Biochemist: The target is a BTB domain-containing protein: MTGMTSPEKASSSKKKGERKCASKEEYRQLSGIMGVMNNLRKQGTLCDVSLVVQGKHFSAHRVVLAAASPFFSLMFTTRMMESMSHEVELRSAEPEIIELLIEFIYTARISVNSSNVQSLLDAANQYQIEPVKKMCVEFLKGQIDPTNCLGITALADCMD

The starting binder is a nanobody, numbered sequentially along its chain: QVQLQESGGGLVQPGGSLRLSCAASGFTSGVSEMSWVRQAPGEGREWVSYIMSNVAFIYYARSVKGRFTIARDNVKNTLYLLMDSLKSDDTAVYYCARRTMDINTLRRTEHWGQGTQVTVSS

Structure prediction before any mutation:
Amino acid sequence: MTGMTSPEKASSSKKKGERKCASKEEYRQLSGIMGVMNNLRKQGTLCDVSLVVQGKHFSAHRVVLAAASPFFSLMFTTRMMESMSHEVELRSAEPEIIELLIEFIYTARISVNSSNVQSLLDAANQYQIEPVKKMCVEFLKGQIDPTNCLGITALADCMD
Amino acid sequence: QVQLQESGGGLVQPGGSLRLSCAASGFTSGVSEMSWVRQAPGEGREWVSYIMSNVAFIYYARSVKGRFTIARDNVKNTLYLLMDSLKSDDTAVYYCARRTMDINTLRRTEHWGQGTQVTVSS
Repeated sequence: MTGMTSPEKASSSKKKGERKCASKEEYRQLSGIMGVMNNLRKQGTLCDVSLVVQGKHFSAHRVVLAAASPFFSLMFTTRMMESMSHEVELRSAEPEIIELLIEFIYTARISVNSSNVQSLLDAANQYQIEPVKKMCVEFLKGQIDPTNCLGITALADCMD
Repeated sequence: QVQLQESGGGLVQPGGSLRLSCAASGFTSGVSEMSWVRQAPGEGREWVSYIMSNVAFIYYARSVKGRFTIARDNVKNTLYLLMDSLKSDDTAVYYCARRTMDINTLRRTEHWGQGTQVTVSS
């Protein structure tokens, strides 16, 4: 007997979920495309915008940024006369933070830690990158310390 | 409904200053852009300055950069344009405009005020 039993996961019941659950095949297709798009970004290929933060330049694709962020969606659909530059200066954020956000947009990966969480939360709120905002809030909730509770709570409340 | 009302225009001498205000009401949640747009007689509209969200992005037209400052008071829901070193070329009707996008539906809306006249006369 070549009795290979692969228990079929019957999680595709439509009665169970209101939200669409991506199949393994769908996930591989989408993540593969985004992986290629991230490689194109790093090479500067097909990029149509340069985000400028304190003199540092980050090439990217407008359509990807707009898909990930209502802030960029509104910005890139503004009907300015031909004055809109390929360079867009972003204010009130450090280059290192913007780089982390861009990488997250293309890869869904970001390292949140005690040294960057406050800056990330502020920037994610300003640039409307909701998943990062949620990650930062959850990180702060897990780090409540009795000696500085008021400070952490005040920051989290301000951002919510 | 979103309502925008400009004020602060008037007659001023070259080199003078004015502060325009735009009182806004009816804001909904979401990303918004607020703008100052001017139109001189016989000319098209020129986006003078705009601000997105808190201060994440600010734009100034080349003709006014360094002389005009856009600012927003979130408590009063008021947009300002501080105009310094005014020139006769700045004579125009100044409009306040607001574009929004709903985060959930991605629907875009646009609203305009009635305008306030600025006249720079030597």

Where do they meet?

Structural biologist: At the target's helical stretch around P70, F71 and L74, the following loop and strand through R91, and Q126 to Q128. All structures and effects on binding here are computed, not measured. Each round makes substitutions in the template, the best binder so far.

Biochemist: Does V31T disrupt association with the target?

Structural biologist: No, predicted association is about the same, and the template stays. In CDR1, threonine gives up valine's packing on the target's F71 and L74 but hydrogen-bonds to Q128, apparently an even trade.

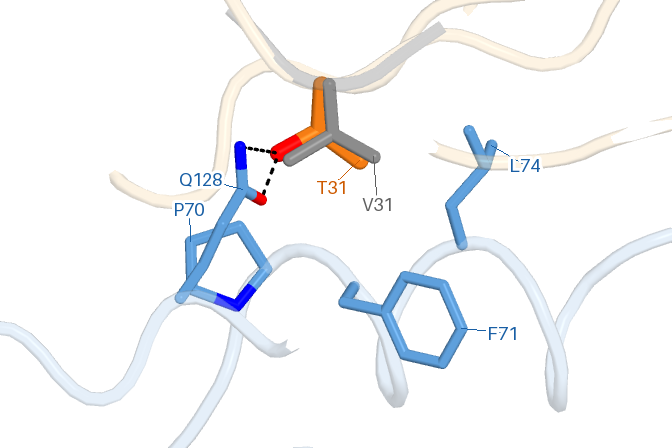
V31T beside target P70, F71, L74 and Q128, with the old side chain gray, the new one orange and target residues blue. The close-ups each come from a single predicted structure, whose polar contacts are dashed; the description keeps to bonds found in a majority of the models.

Biochemist: Does L106R leave binding unchanged?

Structural biologist: No, predicted binding rises sharply, making this the template. The CDR3 leucine has no lasting contact, whereas arginine hydrogen-bonds to the backbone of the target's A66 and A67 and rests against P70. Its long, positive side chain probably suits the carbonyls at that helix end.

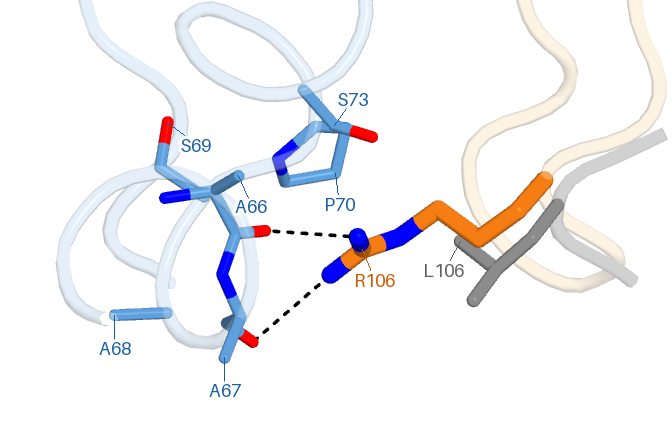
L106R beside target A66, A67 and P70.

Biochemist: Does V31L improve binding, or is it a liability?

Structural biologist: It's a predicted liability, so valine stays. Leucine keeps the target's P70, F71 and L74 but loses Q128, which both valine and threonine reach. A compact, beta-branched residue may fit better.

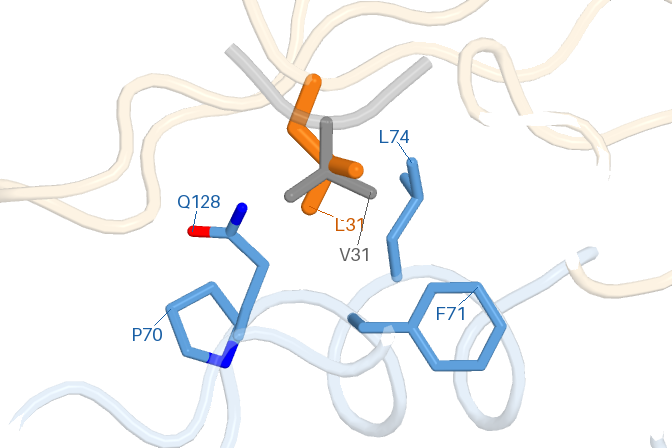
V31L beside target P70, F71, L74 and Q128.

Biochemist: Does M52W disrupt association?

Structural biologist: Yes, severely in the model, so methionine stays. Both residues reach from CDR2 to the target's F71, L74 and M75, but with tryptophan the binder shifts, and its S53 and A56 leave F71. The rigid ring seems too bulky here.

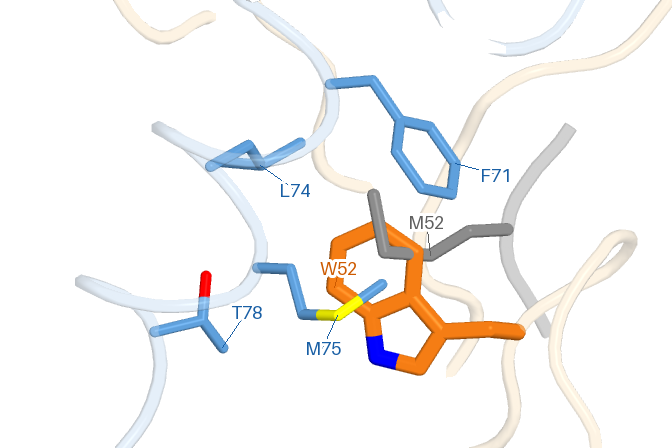
M52W beside target F71, L74 and M75.

Biochemist: Does Y50F leave binding unchanged?

Structural biologist: Yes, computed binding is essentially unchanged, and the template stands. This CDR2 tyrosine makes no consistent contact, and phenylalanine only grazes the target's T78 and M84, so the hydroxyl appears dispensable.

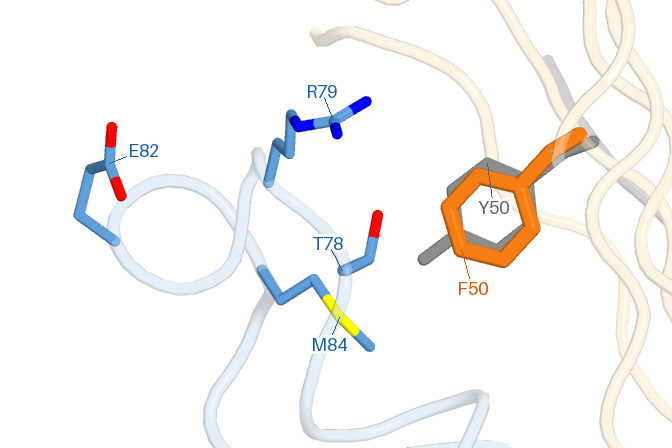
Y50F beside target T78 and M84.

Biochemist: Do Y50T and R108T together improve binding, or are they a liability?

Structural biologist: They improve predicted binding, and both enter the template. The smaller T50 settles against the target's M81. In CDR3, T108 loses arginine's hydrogen bonds to target T77 and just brushes L74, while binder E33 gains a hydrogen bond to target T78. This round cannot divide the credit.

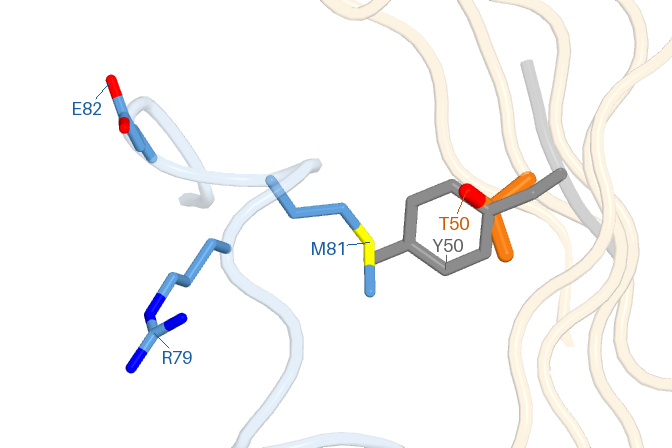
Y50T beside target R79, M81 and E82.

Biochemist: Does R106F disrupt association?

Structural biologist: Yes, modelled association is much weaker, so arginine remains. Phenylalanine lies along the target's A67 to P70 and S73, but cannot make arginine's hydrogen bonds. Broader packing seems a poor replacement for them.

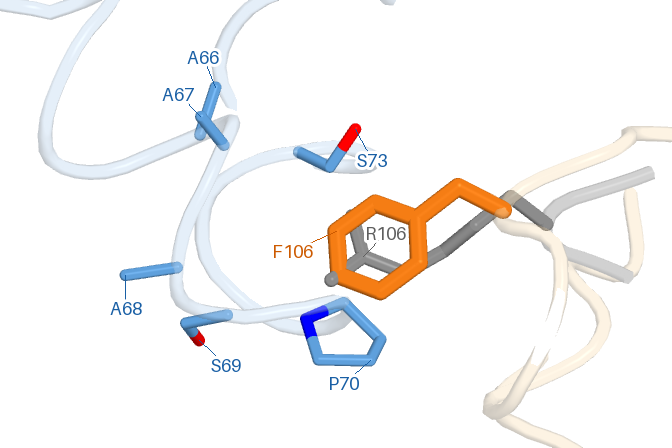
R106F beside target A66 to P70 and S73.

Biochemist: Do S35G and R106K leave binding unchanged?

Structural biologist: No, predicted binding goes down, and neither is kept. CDR1 position 35 skims the target's M80 either way. Lysine stays positive but loses the bonds to target A66 and A67, hinting that charge alone is insufficient, though S35G may share the blame.

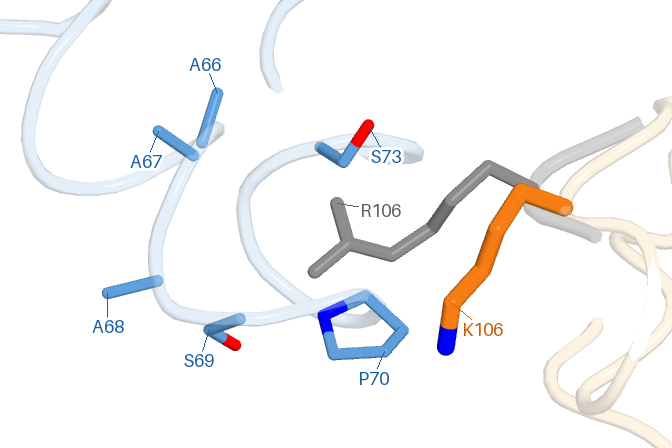
R106K beside target A66, A67 and P70.

Biochemist: Are V55T and R99A an improvement or a liability?

Structural biologist: A computed liability, so both are dropped. CDR2 position 55 loses only a glancing contact with the target's R91. In CDR3, R99 hydrogen-bonds to target T78 and the L74 backbone, and lies against both and M80. Alanine retains only M80, probably the costlier change.

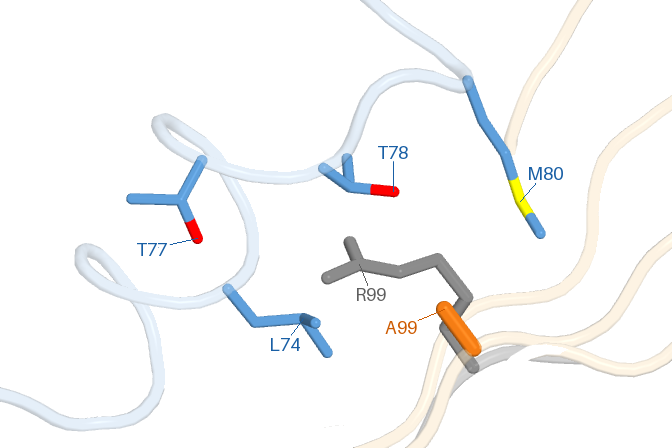
R99A beside target L74, T78 and M80.

Biochemist: Do V55G and R99D disrupt association?

Structural biologist: Yes, it is predicted to weaken, and the template holds. G55 has no stable contact, while the short, negative D99 loses arginine's hydrogen bonds and scarcely reaches the target's L74. Either substitution could contribute.

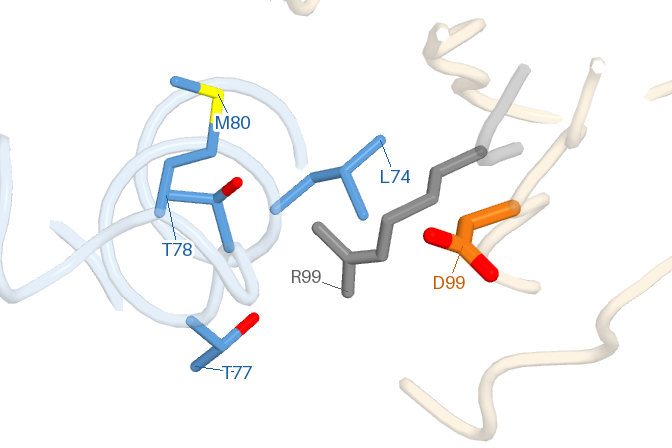
R99D beside target L74, T78 and M80.

Biochemist: Do S32P and R99Q leave binding unchanged?

Structural biologist: No, modelled binding falls, so neither is adopted. Proline in CDR1 loses serine's faint contact with the target's L74. Glutamine leans on L74 but, although polar, reproduces none of arginine's hydrogen bonds, perhaps for lack of reach. The two effects aren't separated.

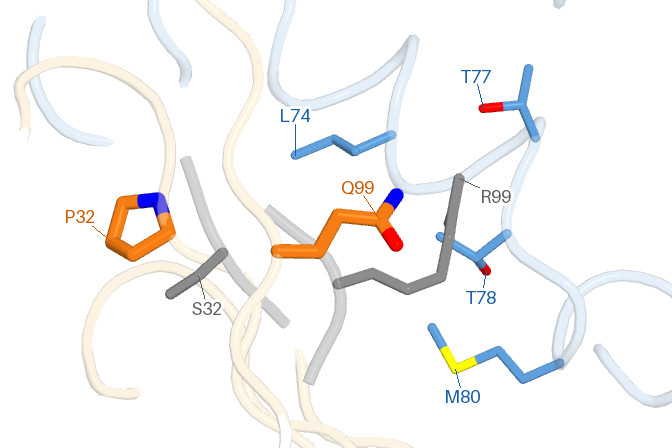
R99Q and S32P with target L74, T78 and M80.

Biochemist: Does I58Q improve binding, or is it a liability?

Structural biologist: It's a liability in the predictions, so isoleucine stays. This CDR2 residue rests against the target's R91, and glutamine loses that contact. A hydrophobic side chain plausibly suits arginine's aliphatic stem.

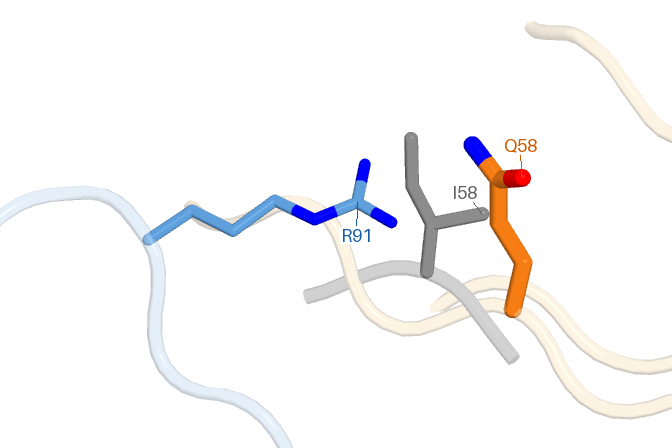
I58Q beside target R91.

Biochemist: Does Y59H disrupt association?

Structural biologist: No, computed association hardly moves, and tyrosine is retained. From CDR2, it contacts the target's M84 and S85 and hydrogen-bonds to the S85 backbone. Histidine keeps M84 and exchanges S85 for M81, which may compensate.

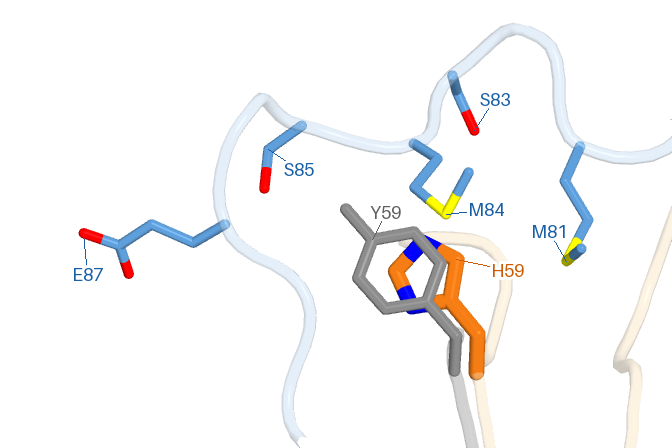
Y59H beside target M81, M84 and S85.

Biochemist: Does V55G alone leave binding unchanged?

Structural biologist: No, predicted binding goes up, and G55 joins the template. Valine grazes the target's R91, and glycine grazes R91 and S92. Nearby, binder A56 gains packing on target Q126, and binder F57 on target M84, so glycine may let CDR2 settle. This also implicates R99D in the earlier pair's decline.

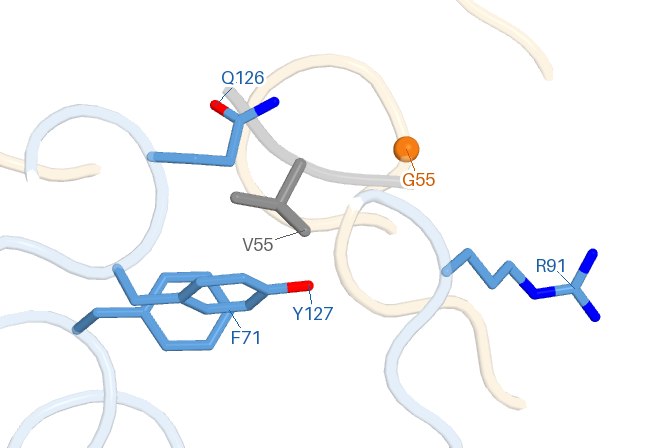
V55G with target F71, R91, Q126 and Y127.

Biochemist: Does T108R improve binding, or is it a liability?

Structural biologist: It's a modelled liability, so threonine stays. Both lightly touch the target's L74, and arginine brushes T77 without recovering its hydrogen bonds. Meanwhile binder W47, T50 and F57 all lose target M81, suggesting that threonine helps indirectly.

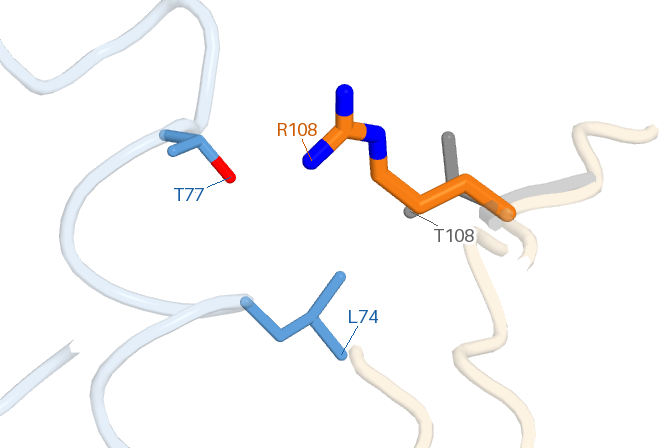
T108R beside target L74 and T77.

Biochemist: Do T50D and I103G disrupt association?

Structural biologist: Yes, predicted association drops steeply, and both are discarded. D50 hydrogen-bonds to the target's T78 and meets M80 instead of M81, which binder W47, F57 and Y59 also lose. In CDR3, glycine removes most of isoleucine's contact with target P70. Either loss of hydrophobic packing could matter.

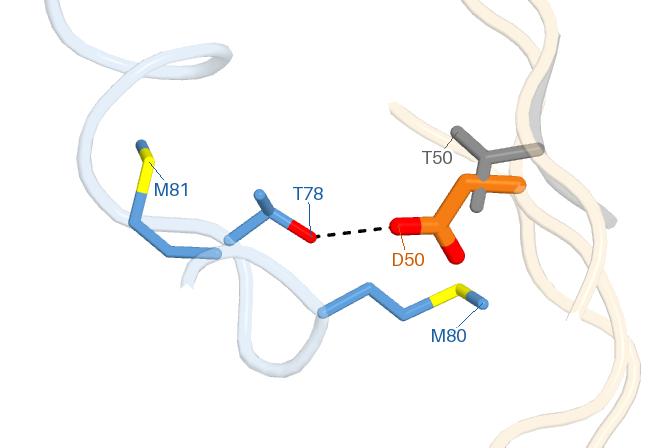
T50D beside target T78, M80 and M81.

Biochemist: Which design ranks highest overall?

Structural biologist: The one carrying Y50T, V55G, L106R and R108T, which has a confidently modelled interface and is predicted to bind far better than the start: QVQLQESGGGLVQPGGSLRLSCAASGFTSGVSEMSWVRQAPGEGREWVSTIMSNGAFIYYARSVKGRFTIARDNVKNTLYLLMDSLKSDDTAVYYCARRTMDINTRRTTEHWGQGTQVTVSS

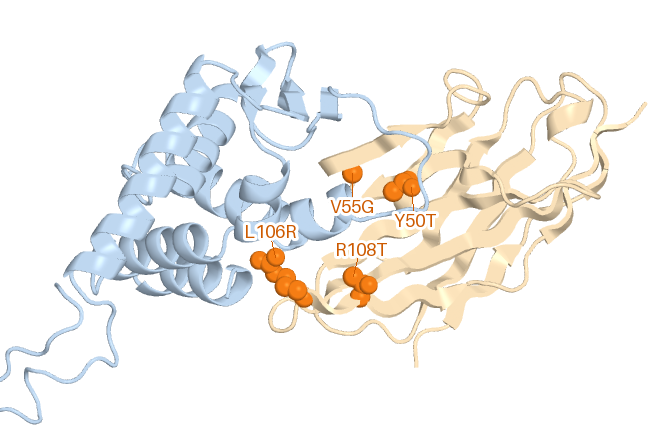
The final complex, with the target pale blue, the binder pale orange and the side chains that differ from the start as orange spheres.

Biochemist: So what does this target want from a binder?

Structural biologist: The predictions favor moderately sized hydrophobic side chains, the binder's V31, M52, M101 and I103, over the target's P70, F71, L74 and M75, with threonine tolerated at 31. Arginines at binder positions 106 and 99 flank that patch with hydrogen bonds, though 99 is only ever changed alongside another residue.

They also favor binder W47, T50, F57 and Y59 around the target's methionine-rich loop, with histidine acceptable at 59, and binder A56 and I58 against target R91. For W47, A56, F57 and M101, the evidence is contacts alone. Glycine is preferred at 55 and threonine at 108. The predictions argue against extra bulk at 31 or 52, glutamine at 58, replacing either key arginine, and pairing aspartate at 50 with glycine at 103.